Client: The target is an AraC-type arabinose-binding/dimerisation domain-containing protein from Streptosporangiaceae: MSTHVFFEPHEWSFQKLGHRGKLFESSSAVTSSNHLIIEIHGRLPAWLCQLECDFVYYVLEGHGTFHFEDRQENCKQGNLVTIPRGTKFTYEGDALKMLLTSTPPWGPAQERVFDDED

The starting nanobody, numbered sequentially rather than by an antibody scheme, is: DVQLVESGGGLVQPGGSLRLSCAASGFTFRKYLMGWFRQAPGKEREFIGSIRVKYDWIFYAVSEKGRFTISRDNSKNTLYLQMNSLRPEDTAVYYCAARGRTSGSADFEYWGQGTLVTVSS

Computed backbone of the complex, before any changes:
């Protein structure tokens, strides 16, 4: 059992509507953050806001666009995308794969989700 | 009033299966983040997983990979937890919880009273 080097997980922690993620087990060793491989094909059906977590994405593969309330910014392999807590955003991609780091560790209860019903 | 009522707990032998239910009332089920938790004797409450009902976005805690499945029936306002390959370590009181989408809190706001699951030979 590795305690310092972790394999990319085999199983999806969530997957729906072209958006899926795999949570690394590294948070058993480093508790200040967690890390996920994020894959998306298409656009998220809603906007997100992390109330308690800063998100940092590093683009591993593909192309995408992040949308904010007042702008949108394209991203591609090698780009770093930073989303401070409290920022409303959504994103889309064409075979987009990213490493997400959440500080502190992400959980679903702190996440706000917005759509046309809001 | 918001009410969450768990059922389906009981005594089961190792390797067995149980399906827990959480009947929800007093709120628009579709608009909630719903979750399952458990608390073993002498332990802190442990998160199992959650579902954003509207989008069917399900998230599982790492420790529960592959054995537990969250689902729901919108027509019955009911959340389910299917538990397979049960082990003595799964012995706990199981709780469902809910958080509204307009809540200002990052915590689950509403909790059921729990249902006891005992896994022993």
């Amino acid at each position: 059992m590795s305690t310092h080097v972790f394999f990319e997980p085999h199983e999806w922690s969530f997957q729906k509507l072209g958006h899926r993620g795999k949570l690394f087990e590294s948070s058993s060793a480093v508790t200040s953050s967690n890390h996920l491989i994020i894959e998306i094909h298409g656009r998220l059906p809603a906007w997100l806001c992390q109330l308690e977590c800063d998100f940092v994405y590093y683009v591993l593969e593909g192309h995408g666009t992040f949308h904010f309330e007042d702008r949108q910014e394209n991203c591609k392999q090698g780009n770093l995308v930073t989303i401070p807590r409290g920022t409303k955003f959504t994103y889309e991609g064409d075979a987009l794969k990213m490493l997400l780091t959440s500080t502190p560790p992400w959980g679903p209860a702190q996440e706000r989700v917005f759509d046309d019903e809001d | 009033d918001v009410q969450l009522v768990e059922s389906g707990g009981g005594l089961v032998q190792p390797g067995g299966s149980l399906r827990l239910s959480c009947a929800a009332s007093g709120f628009t089920f579709r608009k909630y983040l719903m979750g399952w938790f458990r608390q073993a004797p002498g332990k802190e409450r442990e998160f199992i997983g959650s579902i954003r009902v509207k989008y069917d976005w399900i998230f599982y805690a790492v420790s529960e990979k592959g054995r537990f499945t969250i689902s729901r029936d919108n027509s019955k306002n009911t959340l389910y937890l299917q538990m397979n390959s049960l082990r003595p370590e799964d012995t706990a009181v199981y709780y469902c919880a809910a958080r509204g989408r307009t809540s200002g809190s990052a915590d689950f706001e509403y909790w059921g009273q729990g249902t006891l699951v005992t896994v022993s030979s």

Consultant: Every structure and shift in binding discussed here is predicted, not measured.

Client: The first design makes the binder change Asp56Lys, at a CDR2 position with no steady target contact. What is the expected outcome against the starting reference?

Consultant: Binding is likely to be greatly impaired, and no reliable pose emerges. Target Lys16 lies nearby, so the added positive charge may be repelled.

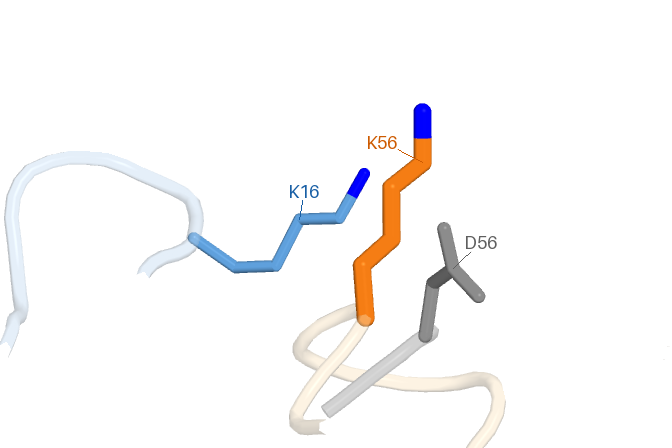
Asp56Lys overlaid on the reference pose, with the old side chain gray, the new one orange and target Lys16 blue. Dashes in these pictures mark polar contacts in a single prediction; the text goes by what most predictions agree on, which may be fewer bonds.

Client: Binder Phe59 rests against target Ser13, Phe14, Trp106 and Pro108. Would Phe59Tyr bind less well?

Consultant: No, it is predicted to bind about as well, and Phe59 stays. Tyrosine keeps the Trp106 and Pro108 contacts but loses the others, suggesting either ring serves.

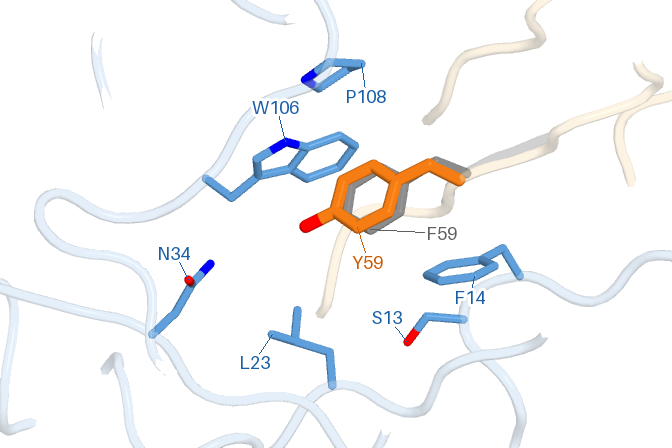
Phe59Tyr with target Ser13, Phe14, Trp106 and Pro108.

Client: Binder Tyr55 lies against target Pro45, Ala46 and Val113 and hydrogen-bonds to Asp115. Does Tyr55Arg with Asp56Gly make a better binder?

Consultant: No, a far poorer one is predicted, without a dependable pose. Lost ring packing or a floppier CDR2 could be responsible.

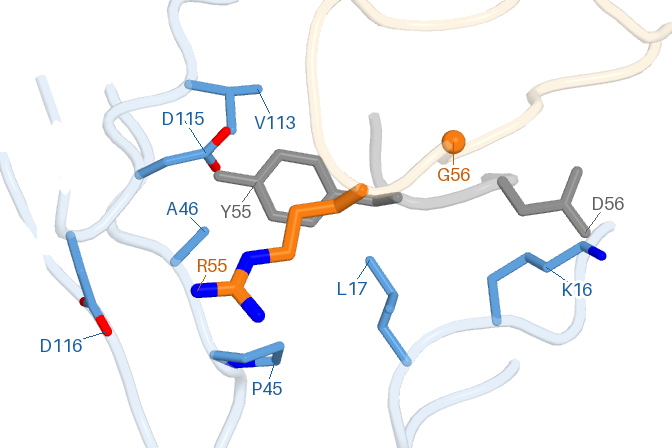
Tyr55Arg and Asp56Gly with target Lys16, Pro45, Ala46, Val113 and Asp115.

Client: Leu33 in CDR1 touches target Pro108 and Ala109. Is binding preserved, improved or reduced after Leu33Ile?

Consultant: Sharply reduced, in the prediction, with no convincing placement. Isoleucine branches closer to the backbone, which may spoil the fit.

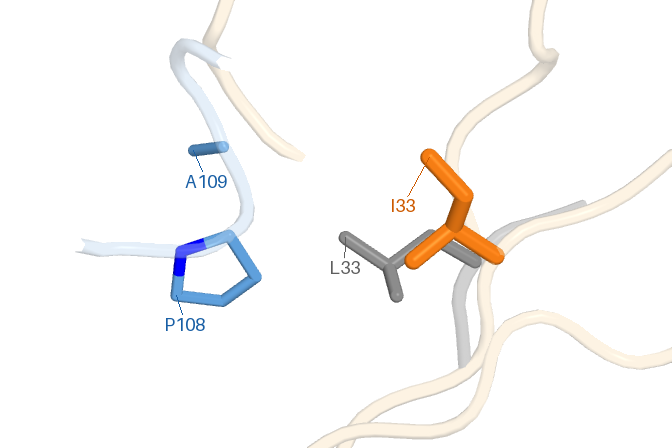
Leu33Ile with target Pro108 and Ala109.

Client: Trp57 in CDR2 contacts target Lys16, Pro45, Leu48 and Val113. What is expected of Trp57Tyr?

Consultant: Binding is likely impaired relative to the reference. The pose is uncertain, but a smaller ring may cover this largely nonpolar patch less well.

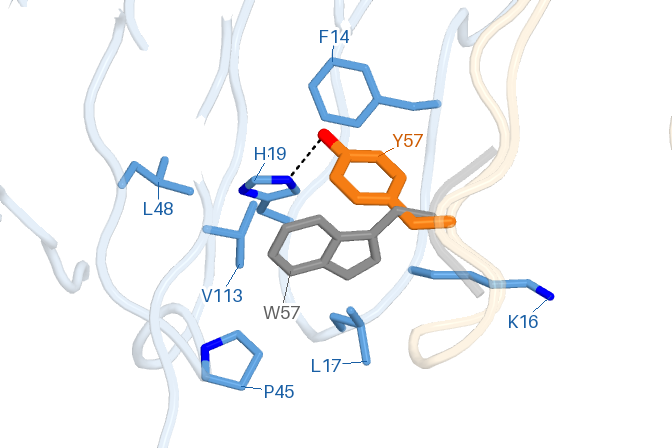
Trp57Tyr with target Lys16, Pro45, Leu48 and Val113.

Client: Binder Leu33 and Phe59 both touch target Pro108. Would combining Leu33Ile and Phe59Tyr weaken binding?

Consultant: Yes, predicted binding is much weaker, with no trustworthy pose. Given how each change fares alone, isoleucine is the probable cause.

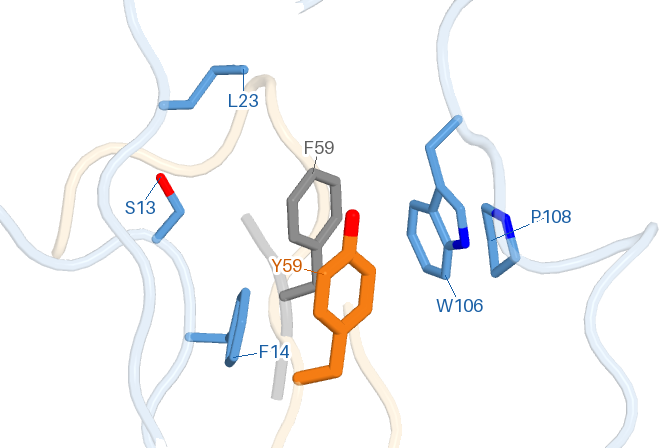
Phe59Tyr in the paired design, with target Ser13, Phe14, Trp106 and Pro108.

Client: Tyr55Asn replaces the ring beside target Pro45, and Ile58His alters a CDR2 residue that only grazes target Ser13 and Phe14. Is this pair better than the reference?

Consultant: No, it is computed to be far poorer, and its placement is unresolved. Both designs that remove Tyr55 suffer, which suggests the ring matters, though neither isolates it.

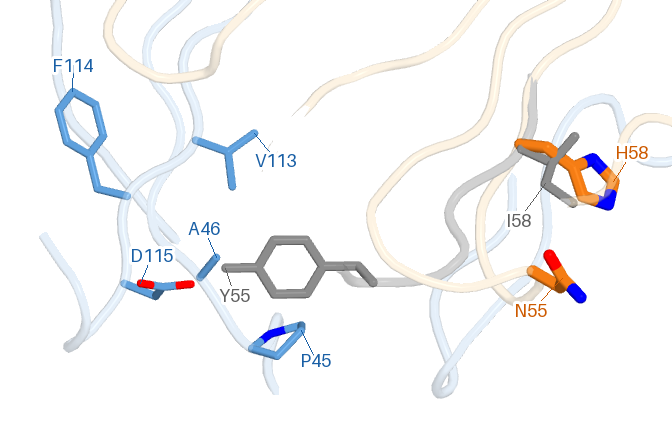
Tyr55Asn and Ile58His overlaid on the reference pose, with target Pro45, Ala46, Val113 and Asp115.

Client: Binder Arg52 salt-bridges target Glu111, hydrogen-bonds to the Pro108 and Glu111 backbones and touches Val113. Ser103 in CDR3 brushes target Arg112. What happens to binding with Arg52Gly plus Ser103Asp?

Consultant: It is predicted to fall steeply, leaving no reliable pose. Glycine may leave a gap beside target Glu111 and Val113, although the aspartate could also contribute.

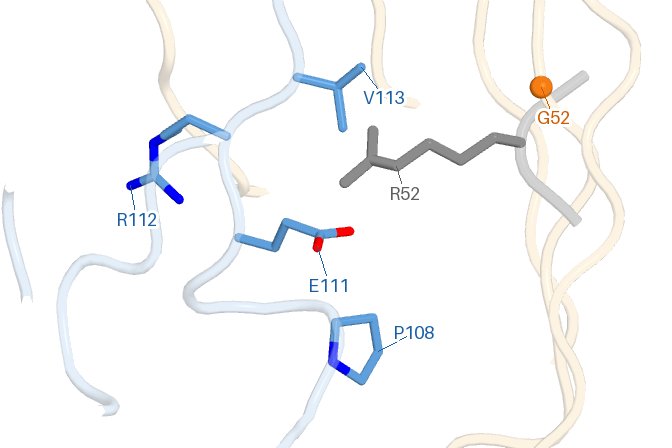
Arg52Gly with target Pro108, Glu111, Arg112 and Val113.

Client: Thr102 in CDR3 has no lasting target contact. What is the outlook for Thr102Glu?

Consultant: Predicted binding is comparable to the reference, so Thr102 stays. Glutamate finds no steady partner either, and binder Arg101 gains a salt bridge to target Asp115 without evident benefit.

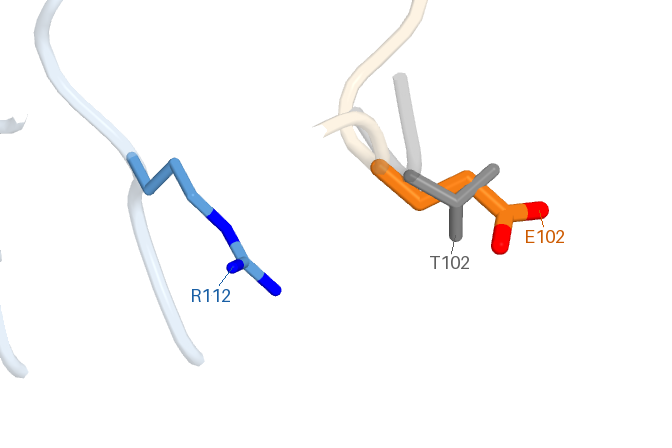
Thr102Glu with target Arg112.

Client: Arg52Ala removes the bridge to target Glu111, and Ala106Ile enlarges a CDR3 residue lying against target Glu52 and Gln110. Would that design bind less well?

Consultant: Yes, far less well by prediction, with no credible pose. Alanine may be too short at 52, isoleucine too bulky at 106, or both.

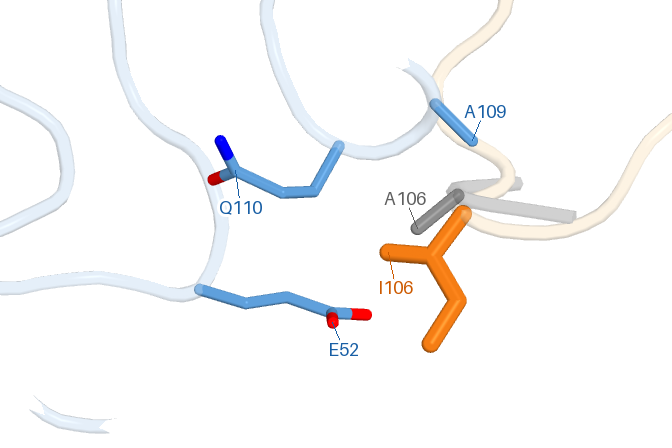
Ala106Ile overlaid on the reference pose, with target Glu52, Ala109 and Gln110.

Client: Arg99 in CDR3 touches target Ala109 and hydrogen-bonds to its backbone. Is Arg99Lys, together with Ala106Ser beside target Glu52, a better binder?

Consultant: Yes, it is predicted to be better and becomes the reference. Lys99 still touches Ala109 but lacks the hydrogen bond. Ser106 keeps alanine's contacts and adds a hydrogen bond to target Glu52. A small hydroxyl plausibly suits that acidic neighbor, but neither change is tested alone.

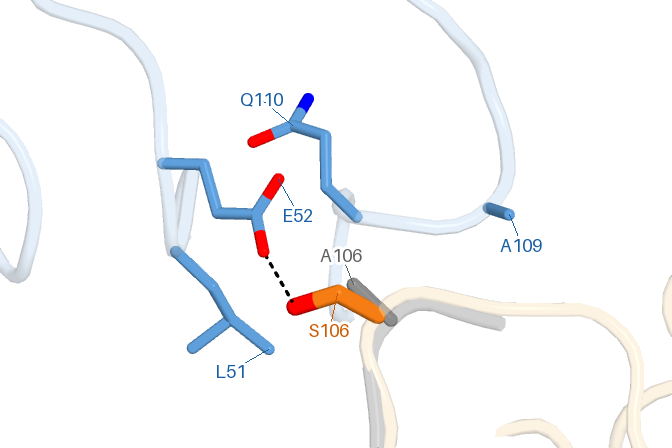
Ala106Ser with target Leu51, Glu52, Ala109 and Gln110.

Client: Arg52Tyr replaces the arginine that meets target Pro108, Glu111 and Val113. Is binding preserved, improved or reduced?

Consultant: Improved, as modelled, so Tyr52 joins Lys99 and Ser106 in the reference. It hydrogen-bonds to Glu111 and lies against Glu111 and Val113, suggesting that reach and hydrogen bonding matter more here than charge.

Elsewhere, binder Asp56 gains a salt bridge to target Lys16, Lys99 bonds to the backbone of target Glu111, and Arg101 pairs backbones with target Val113. These gains may outweigh the packing lost by binder Tyr55, Trp57 and Phe59 against target Asp115, Val113 and Pro108, respectively.

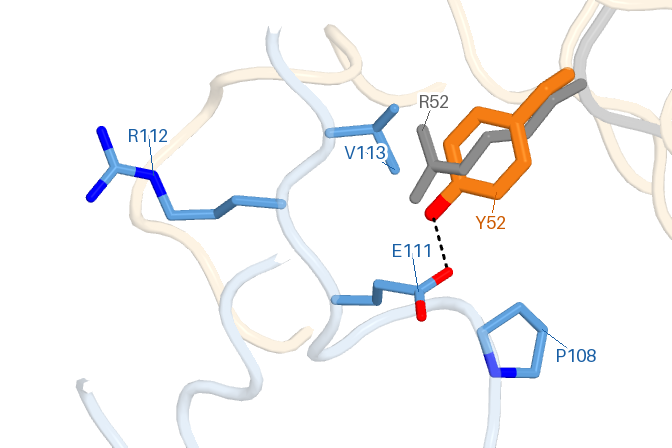
Arg52Tyr with target Pro108, Glu111, Arg112 and Val113.

Client: Lys54 in CDR2 forms salt bridges with target Asp115 and Glu117. What should I expect from Lys54Tyr?

Consultant: Binding is expected to be impaired. Tyrosine only skims Asp115, while binder Tyr55 loses its hydrogen bond to that residue and binder Asp56 its packing against target Lys16. The target's acidic tail probably favors a positive partner.

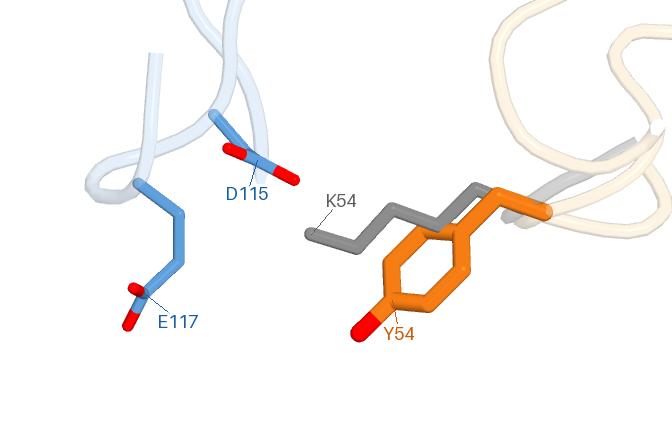
Lys54Tyr with target Asp115 and Glu117.

Client: Binder Arg101 rests on target Val113, shares a backbone hydrogen bond with it and salt-bridges Asp115 and Asp118. Would Arg101Tyr bind less well?

Consultant: Yes, according to the prediction. Tyrosine keeps the Val113 contacts but loses the salt bridges, the likely cost. Binder Thr102 also leaves target Asp118, though binder Tyr55 regains packing against Asp115.

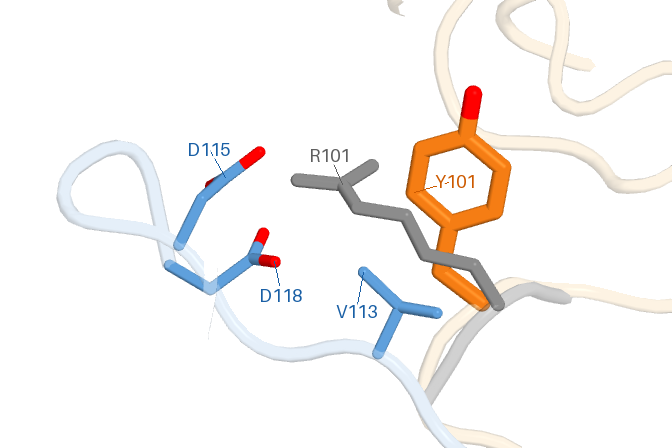
Arg101Tyr with target Val113, Asp115 and Asp118.

Client: Gly104 in CDR3 makes glancing contact with target Leu51 and Arg112. Is Gly104Ser better than the reference?

Consultant: No, they are predicted to be on par, and glycine stays. Serine touches the same residues just as lightly, so it seems to add little.

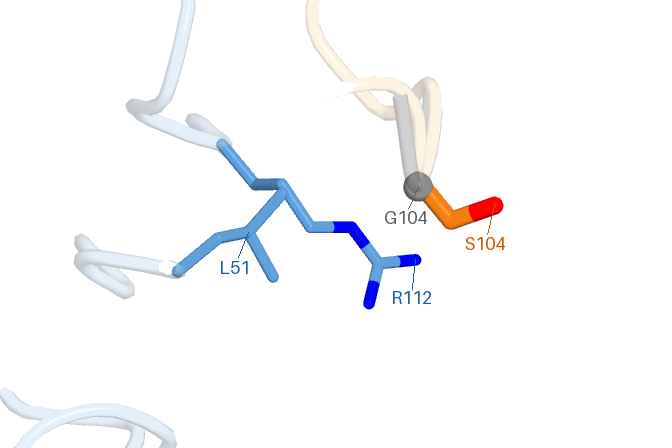
Gly104Ser with target Leu51 and Arg112.

Client: Arg101His replaces the partner of target Asp115 and Asp118, and Phe108Tyr alters a CDR3 ring resting on target Ala109. How does binding respond to both together?

Consultant: Predicted binding is reduced. His101 holds target Val113 without the salt bridges, and Tyr108 still meets Ala109. Binder Lys99 loses its bond to target Glu111, and Ser106 its packing against target Glu52. Binder Tyr52 and Phe59 gain contact with target Pro108, and Tyr55 with Asp115. Lost charge would explain both results at 101, though Tyr108 may contribute.

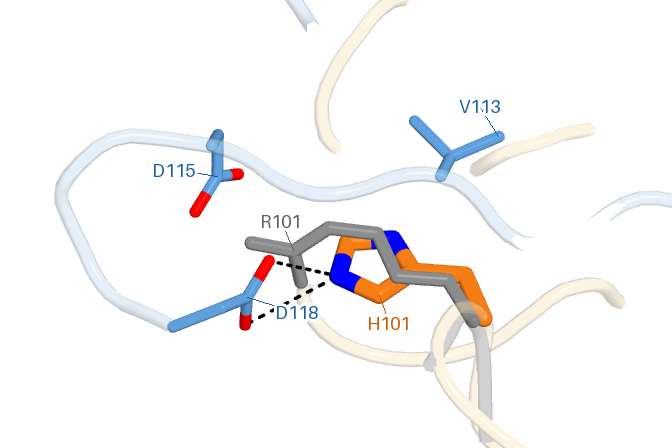
Arg101His with target Val113, Asp115 and Asp118.

Client: Which design is best overall?

Consultant: The one carrying Arg52Tyr, Arg99Lys and Ala106Ser. Its interface is modelled with confidence, and it is predicted to bind far better than the start: DVQLVESGGGLVQPGGSLRLSCAASGFTFRKYLMGWFRQAPGKEREFIGSIYVKYDWIFYAVSEKGRFTISRDNSKNTLYLQMNSLRPEDTAVYYCAAKGRTSGSSDFEYWGQGTLVTVSS

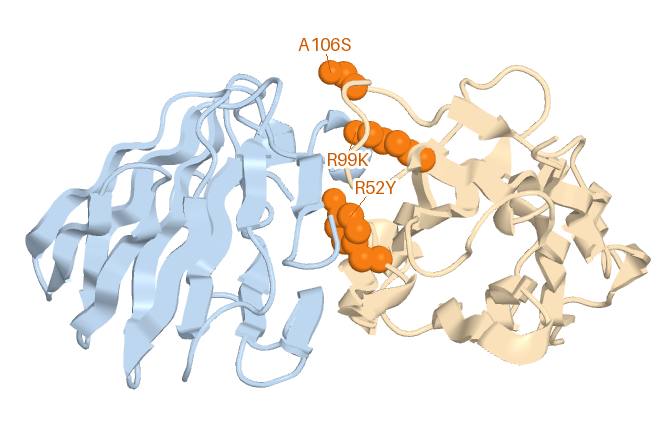
The final complex, with the target pale blue, the binder pale orange and the changed side chains as orange spheres.

Client: What does this target want from a binder?

Consultant: The predictions favor nonpolar packing around target Pro108 and Ala109, supplied by binder Leu33, Phe47 and Phe108. They favor aromatic side chains in CDR2: Tyr52 reaching target Glu111 and Val113, Tyr55 and Trp57 around target Pro45, and phenylalanine or tyrosine at 59 against target Trp106.

They also favor complementary charges, with binder Lys54 and Arg101 facing the acidic tail and binder Asp56 facing target Lys16. Binder Lys99 and the small, polar Ser106 are supported as a pair.

They argue against isoleucine at 33, lysine at 56, a smaller ring at 57 and losing the positive charge at 54 or 101. Tiny residues at 52, nonaromatic ones at 55 and bulk at 106 also look unfavorable, though that evidence comes only from combined changes.